# Designing a nanobody against a mite fatty acid-binding protein

The surface covered by this nanobody consisted of a helical stretch, rich in small and hydrophobic side chains, and the loops and strands beside it. It belonged to a fatty acid-binding protein-like target from Psoroptidia, a group of mites. All structures and binding outcomes described here were inferred by computation, and none was measured.

Target sequence: MAQVIPNDERFFGKFKLISSDNFDAFLKEIGVGFMQRKAANLASPDLELIKEEDGWTTIKVKTPIKNVVNRFKLGEFFQETRVDGKVCKSKVTFEPPNKFIQMQWDDNLEIKYVREFVDNKINVTSTCNGVECLRVYERADK

Starting nanobody: QVQLVETGGGLVQPGGSLRLSCTASGFTVIDYVMTWYRQAPGKQRELVAVIAGRGDRTNYTDSVRGRFTISRDNTKNMVYLQMNSLKPEDTAVYYCNVFLSDSWGQGTQVTVSS

This is the structural model for those sequences.
Amino acid sequence: MAQVIPNDERFFGKFKLISSDNFDAFLKEIGVGFMQRKAANLASPDLELIKEEDGWTTIKVKTPIKNVVNRFKLGEFFQETRVDGKVCKSKVTFEPPNKFIQMQWDDNLEIKYVREFVDNKINVTSTCNGVECLRVYERADK
Amino acid sequence: QVQLVETGGGLVQPGGSLRLSCTASGFTVIDYVMTWYRQAPGKQRELVAVIAGRGDRTNYTDSVRGRFTISRDNTKNMVYLQMNSLKPEDTAVYYCNVFLSDSWGQGTQVTVSS
């Protein structure tokens, strides 16, 4: 059963990371290796969210060489690749009025990302096995 | 056009040194986490060194810590890997990249052999 994302400017556009709390511990809990964690903790990549006309939502993580792109429809499973190269299965649902819930699975883990859109920010809470990380993005295109 | 070109590889005896260079064009390296990876025959590509976009923070895998040094020259838009005390197990193709990119150049071959 497909969900429809509201046509709301709040949920789309360009955002940049402005704070990160407990990210290393979260990455360690999900099994991300030492070097990938060190690189990830140093990075502040731009995030772009795009609503496409055919019901797809696109998340881009921009680099100067290539965009890392995930596409999904609400309520449908999709594959994505973690920062450590592991391929995972995910599903995103919308919790009105302002939250997107992503469940992500690998062989041994269930990982939850809650993206809450408040004012000009996205509060991203990541949880696995009781370890919780908060990362906050701020709108950069208005 | 965005491009990264690795140079400086070669054949060297165990205990020797090499300095790899990565020339960037189409973007400025100071803004990104830059990386060196290596890939030995039959193995997966391994991230061995990283350097923060701004500032001087670096990190290394345990197998190269104390022997390899990543650095950059922002005026030349280049990234370097100084490799000292080379061992046969360092034999690999070395690649420079921006963190999170999966677009790879040709790399530069390092061979450590007596």

Residues are numbered sequentially along each chain, without an antibody numbering scheme. Initially, the binder's CDR2 and nearby framework lay along the target's helix around Met35, Lys38 and Leu42. CDR1 and the N-terminus met the target's Pro64–Ile65 loop, and CDR3 reached both regions. Each candidate was made from, and compared with, the best design so far, called the working design.

## 1. Positions 32, 59 and 102

With tryptophan in place of Tyr32, phenylalanine in place of Asn59 and arginine in place of Asp102, the binder was predicted to hold the target far less firmly. The original residues had met the target's Pro64, Lys38 and Lys66, respectively, the last through a salt bridge. The candidate could not be placed reliably on the target, so no single substitution could be blamed, and it was dropped.

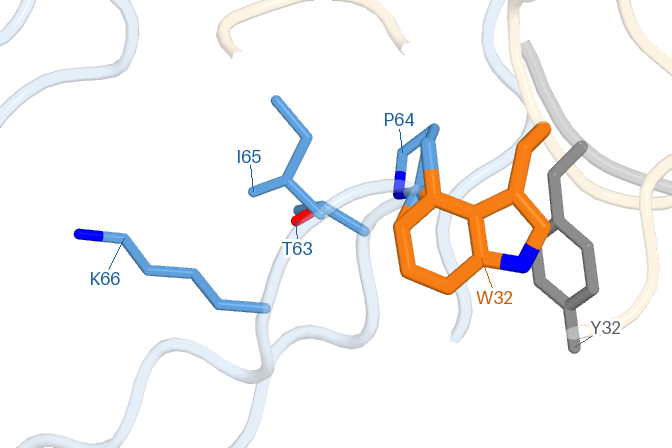
Tryptophan in place of Tyr32 near target Thr63, Pro64, Ile65 and Lys66, with the old side chain gray, the new one orange and target residues blue. The close-ups each come from a single predicted structure, whose polar contacts are dashed; the text follows the consensus of the predictions, so the two can differ.

## 2. Positions 59 and 102

Phenylalanine in place of Asn59 and arginine in place of Asp102 made the modelled binder much less sticky toward the target. Again the complex was uncertain, so the tryptophan was not needed for the decline. Reversing the charge beside the target's Lys66 may have hurt in this setting, but the two substitutions were not separated. The starting design stayed.

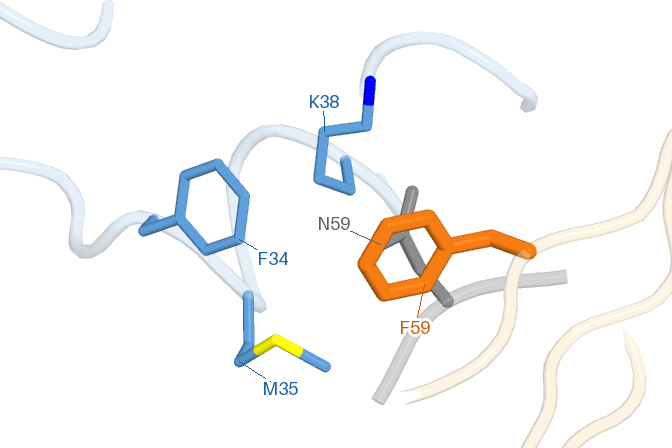
Phenylalanine in place of Asn59 near target Phe34, Met35 and Lys38.

## 3. Position 50

With leucine in place of Val50, one would expect far weaker binding than from the working design. This CDR2 residue kept its contacts with the target's Met35 and Ala39 and added Lys38. Other contacts formed too, but binder Arg57 lost target Leu42 and binder Thr61 lost target Met35. The longer side chain may have shifted the fit against the helix. Valine was retained.

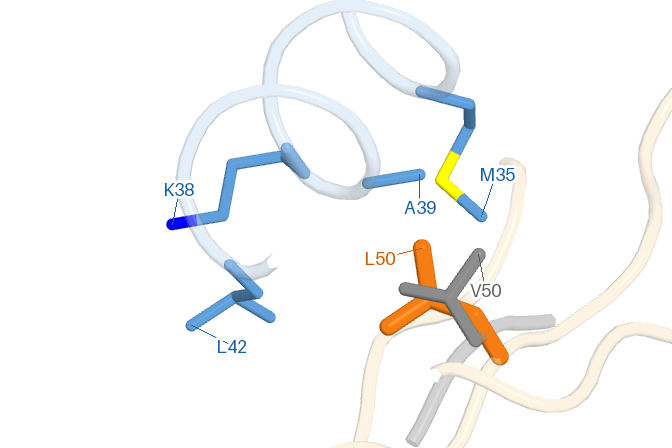
Leucine in place of Val50 with target Met35, Lys38, Ala39 and Leu42.

## 4. Position 32

The model suggested that tryptophan in place of Tyr32 left affinity about where it was. The larger CDR1 ring extended from the target's Pro64 to Lys62 and Thr63, while binder Val2 slipped off Pro64 and binder Asp102 lay less closely against target Lys66. Gains and losses perhaps cancelled, and the substitution was not kept.

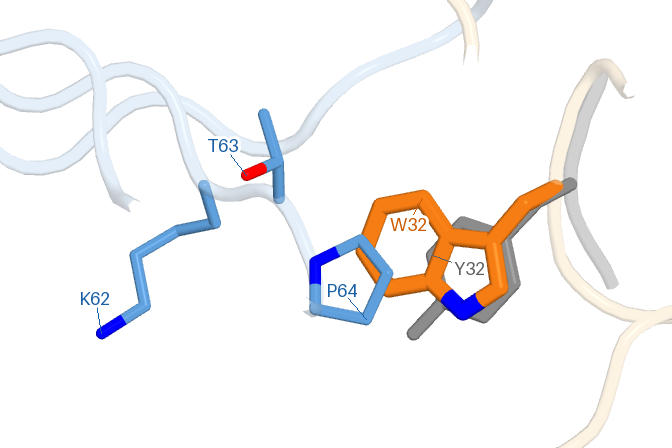
Tryptophan in place of Tyr32 with target Lys62, Thr63 and Pro64.

## 5. Positions 59 and 99

Phenylalanine in place of Asn59, together with tyrosine in place of Phe99, improved predicted affinity. Phe59 kept the contact with the target's Lys38 and added Leu42, a natural partner for a hydrophobic ring. In CDR3, Tyr99 still rested against the target's Ala39, Ala40, Ala43 and Val83, and now hydrogen-bonded to both the backbone and side chain of Gln36. Either substitution could have helped, and both entered the working design.

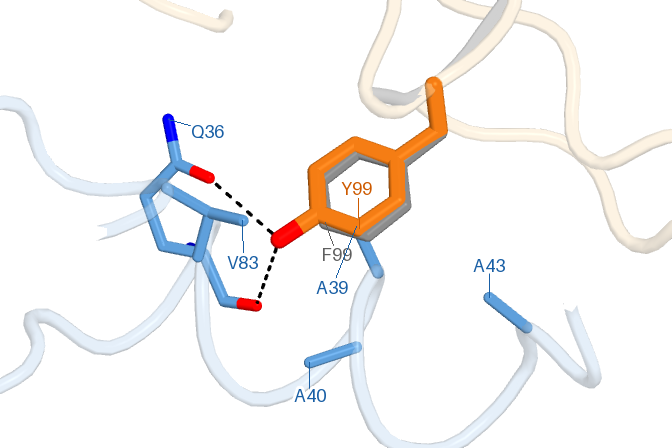
Tyrosine in place of Phe99 with target Gln36, Ala39, Ala40, Ala43 and Val83.

## 6. Positions 32 and 52

With phenylalanine in place of Tyr32 and tyrosine in place of Ala52, the binder's predicted hold was much weaker. Tyr32 had touched the target's Pro64, and Ala52 its Leu42, but no dependable arrangement emerged for the candidate. A ring may have been too bulky where alanine's methyl group had fitted, though the lost hydroxyl at position 32 could also have mattered. Neither was kept.

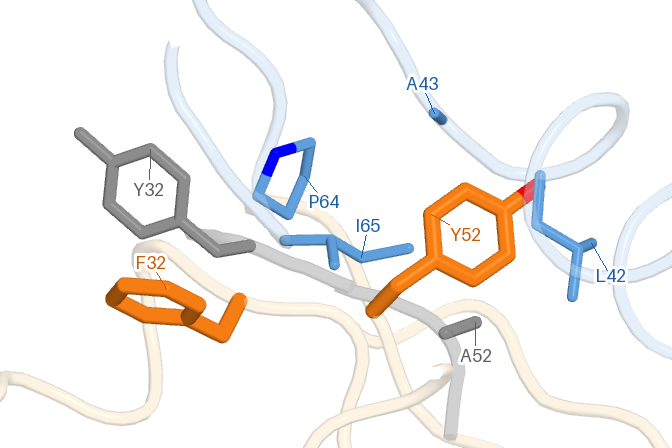
Phenylalanine in place of Tyr32 and tyrosine in place of Ala52 near target Leu42, Ala43, Pro64 and Ile65.

## 7. Positions 27 and 57

Tyrosine in place of Phe27 and serine in place of Arg57 rendered the binder far less sticky in the model. The new residues only grazed their predecessors' target partners, Pro64 and Leu42 respectively, and binder Tyr99 lost both hydrogen bonds to target Gln36. Adding a hydroxyl at one hydrophobic contact and shortening the side chain at another may have loosened the interface. The pair was discarded.

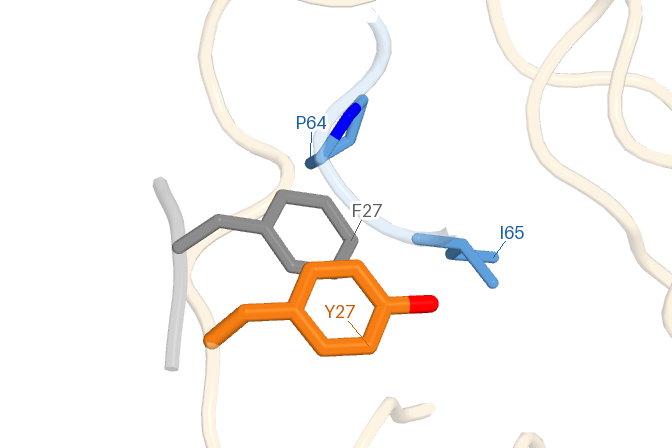
Tyrosine in place of Phe27 near target Pro64 and Ile65.

## 8. Positions 59 and 102

A candidate with methionine in place of Phe59 and alanine in place of Asp102 would be expected to bind much more weakly. Met59 touched the target's Met35 and Lys38 but lost Leu42. Ala102 lay against the target's Lys66 and made a backbone-to-backbone hydrogen bond with it, but could not form the salt bridge. Either loss might explain the result, and the working design stood.

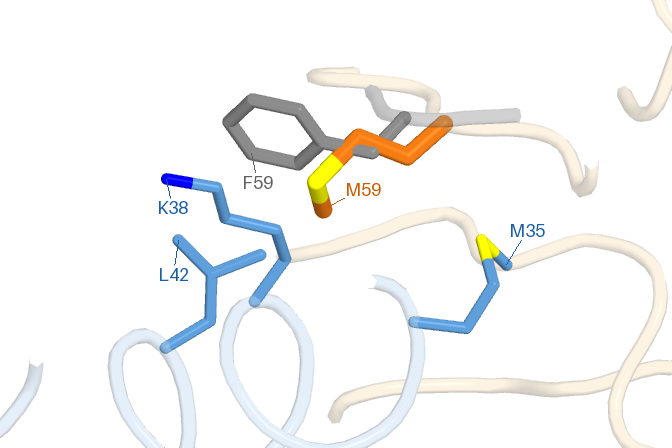
Methionine in place of Phe59 with target Met35, Lys38 and Leu42.

## 9. Positions 32, 53 and 102

Tryptophan in place of Tyr32, proline in place of Gly53 and arginine in place of Asp102 left computed affinity higher than before. Trp32 covered the target's Thr63 as well as Pro64. Arg102 gave up the salt bridge to target Lys66, instead reaching Val68 and hydrogen-bonding to the backbone of Thr81. Position 53 made no lasting target contact before or after, although proline may have stiffened CDR2.

All three were carried forward, with the credit unassigned. The working design now contained every substitution from the first candidate, suggesting that their effects depended on the accompanying residues.

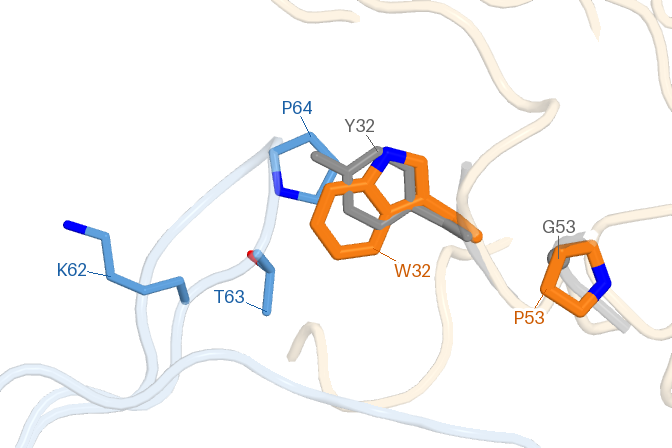
Tryptophan in place of Tyr32 and proline in place of Gly53, with target Lys62, Thr63 and Pro64.

## 10. Position 59

Tryptophan in place of Phe59 sharply weakened predicted affinity. Phenylalanine had by now settled against the target's Met35, Lys38 and Leu42, whereas the variant found no trustworthy position on the target. The double ring was probably too large for this spot, and phenylalanine stayed.

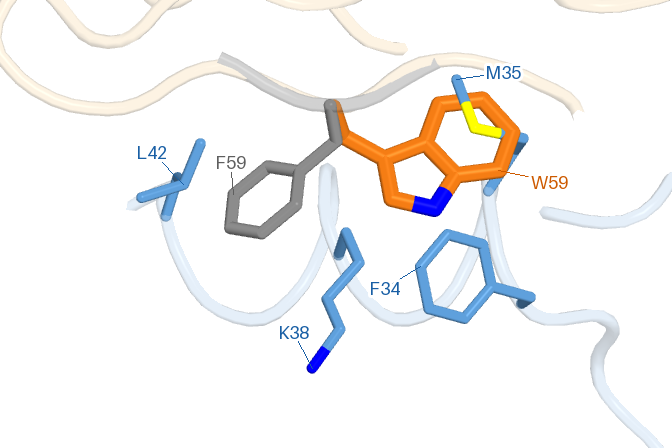
Tryptophan in place of Phe59, overlaid on the earlier design's pose near target Phe34, Met35, Lys38 and Leu42.

## 11. Position 33

With leucine in place of Val33, the modelled binder held the target far less firmly. This CDR1 valine had nestled against the target's Leu42 and Ala43, and the leucine variant's placement was unresolved. As at position 50, a close fit to the helix seemed to leave little room for one more carbon. Valine remained.

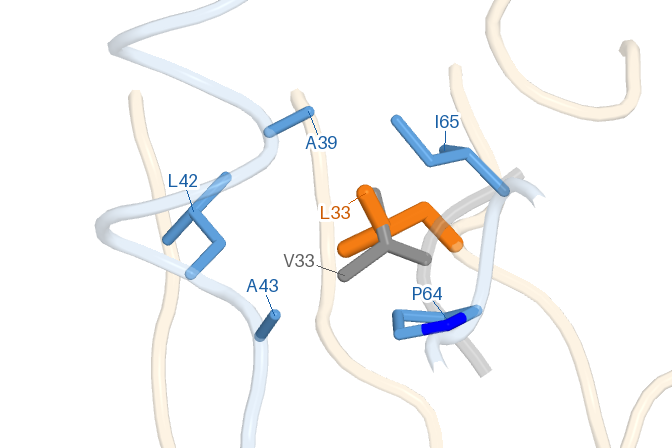
Leucine in place of Val33 near target Ala39, Leu42, Ala43, Pro64 and Ile65.

## 12. Positions 27 and 99

Tyrosine in place of Phe27 and isoleucine in place of Tyr99 made the binder much less sticky, according to the prediction. The original rings had covered the target's Pro64 and its Ala39, Ala40 and Ala43, respectively. No credible complex was obtained. Branched isoleucine may have covered the alanines poorly, but Tyr27 had also appeared in an earlier large decline. Both were set aside.

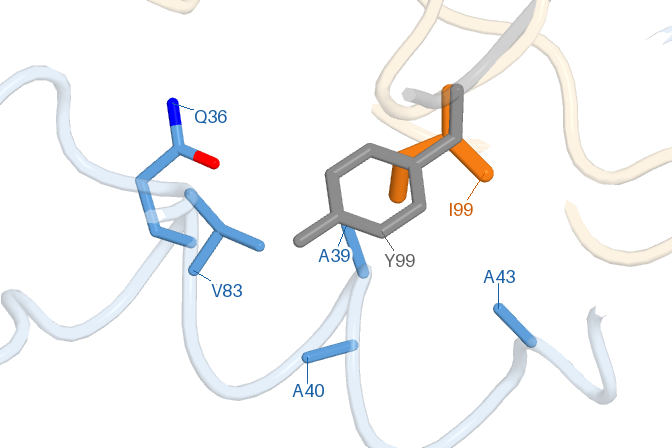
Isoleucine in place of Tyr99, overlaid on the earlier design's pose near target Gln36, Ala39, Ala40, Ala43 and Val83.

## 13. Position 100

With phenylalanine in place of Leu100, one would expect about equally tight binding. The CDR3 ring kept the target's Pro45 and Val83 and added Ala43, while neighboring binder Tyr99 traded Ala43 for Val83. The two residues apparently just redistributed the same hydrophobic surface, and leucine was kept.

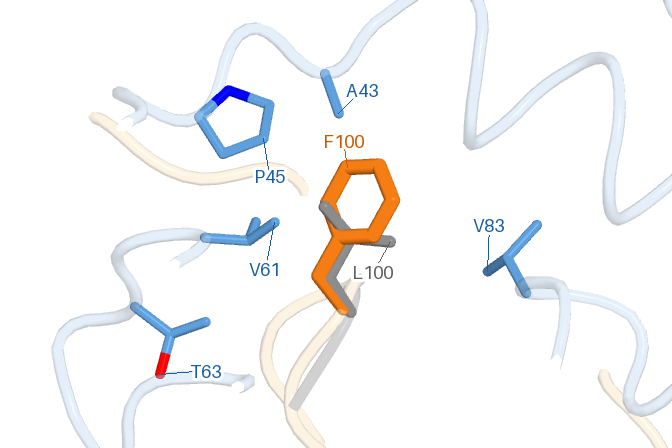
Phenylalanine in place of Leu100 near target Ala43, Pro45, Val61, Thr63 and Val83.

## 14. Positions 57 and 100

The model suggested that serine in place of Arg57 and aspartate in place of Leu100 left affinity lower than before. Arg57 had by then only brushed the target's Leu42, and serine made no persistent contact. Asp100 lost the target's Pro45 and merely skimmed Val61, Thr63, Val68 and Val83. A charge in this largely nonpolar patch was a plausible cause, though not an isolated one. Neither substitution was adopted.

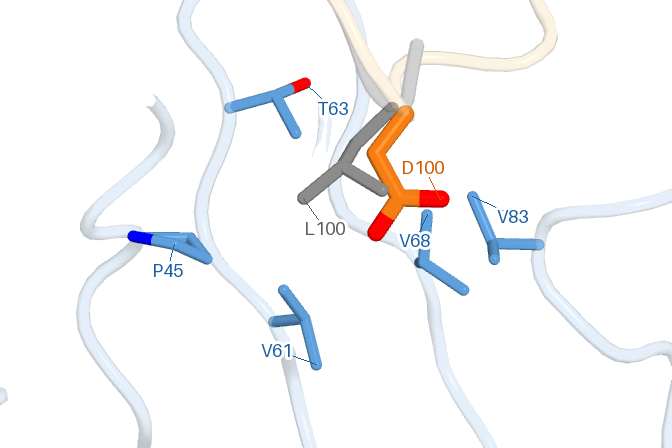
Aspartate in place of Leu100 near target Pro45, Val61, Thr63, Val68 and Val83.

## 15. Position 52

Tryptophan in place of Ala52 greatly weakened predicted affinity. Alanine had sat against the target's Leu42, and the variant could not be positioned with confidence. Together with the earlier tyrosine, this suggested too little space for an aromatic ring. Alanine stayed.

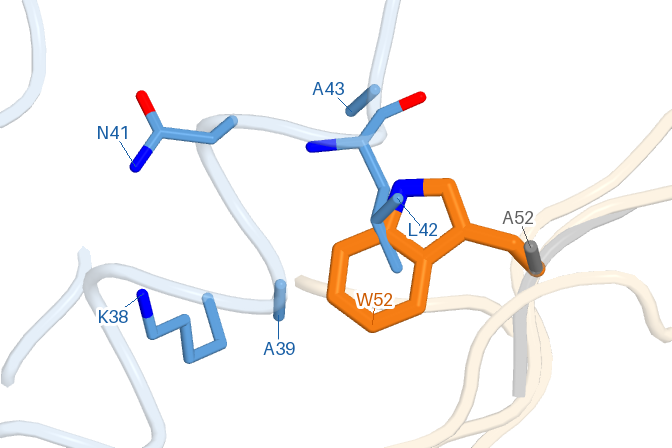
Tryptophan in place of Ala52, overlaid on the earlier design's pose near target Lys38, Ala39, Asn41, Leu42 and Ala43.

## 16. Position 56

With arginine in place of Asp56, the binder was predicted to hold the target more firmly. Neither side chain at this CDR2 position touched the target consistently, so contacts did not explain the gain. Longer-range electrostatics or a change in loop shape was possible. The substitution was kept.

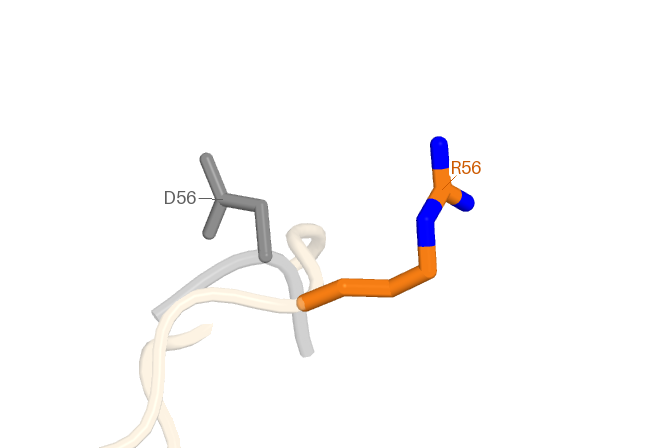
Arginine in place of Asp56, with no target residue close enough to be drawn.

## What the target wants from a binder

The last candidate was the best overall, predicted to bind far better than the start through a confidently modelled interface. It carried Trp32, Pro53, Arg56, Phe59, Tyr99 and Arg102.

Final nanobody: QVQLVETGGGLVQPGGSLRLSCTASGFTVIDWVMTWYRQAPGKQRELVAVIAPRGRRTFYTDSVRGRFTISRDNTKNMVYLQMNSLKPEDTAVYYCNVYLSRSWGQGTQVTVSS

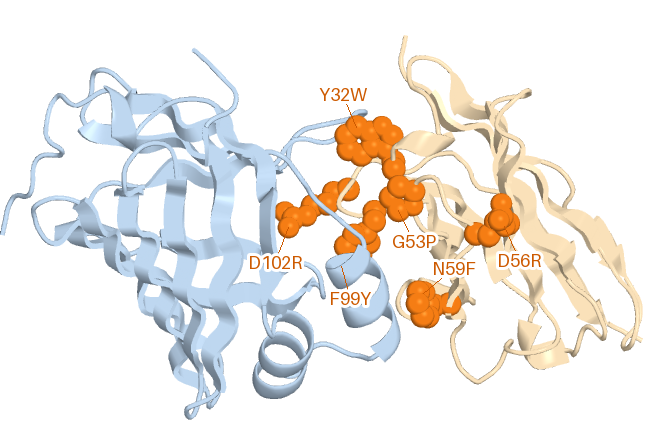
The final complex, with the target pale blue, the binder pale orange and side chains differing from the start shown as orange spheres.

Along the target's helix, the predictions favored compact hydrophobic side chains at binder positions 33, 50 and 52, with phenylalanine at 59 against target Lys38 and Leu42. Binder Tyr99 suited the target's Ala39 and Ala40 while hydrogen-bonding to Gln36, and framework Leu47 and Thr61 covered target Met35.

Around the target's Pro64–Ile65 loop, the favored design used aromatic rings at binder positions 27 and 32, supported by Val2, Leu4, Val98 and Ser101. Binder position 100 accepted leucine or phenylalanine against target Pro45 and Val83. Binder Arg102 reached the backbone of target Thr81, but like Pro53 it was favored only in combination, while Arg56 helped without direct contact.

The predictions argued most clearly against leucine at binder positions 33 and 50 and tryptophan at 52 and 59, all cases of added bulk against the helix. Tyrosine at 27 or 52, serine at 57, methionine at 59, isoleucine at 99, aspartate at 100 and alanine at 102 also warranted caution, though each was tested only alongside another substitution.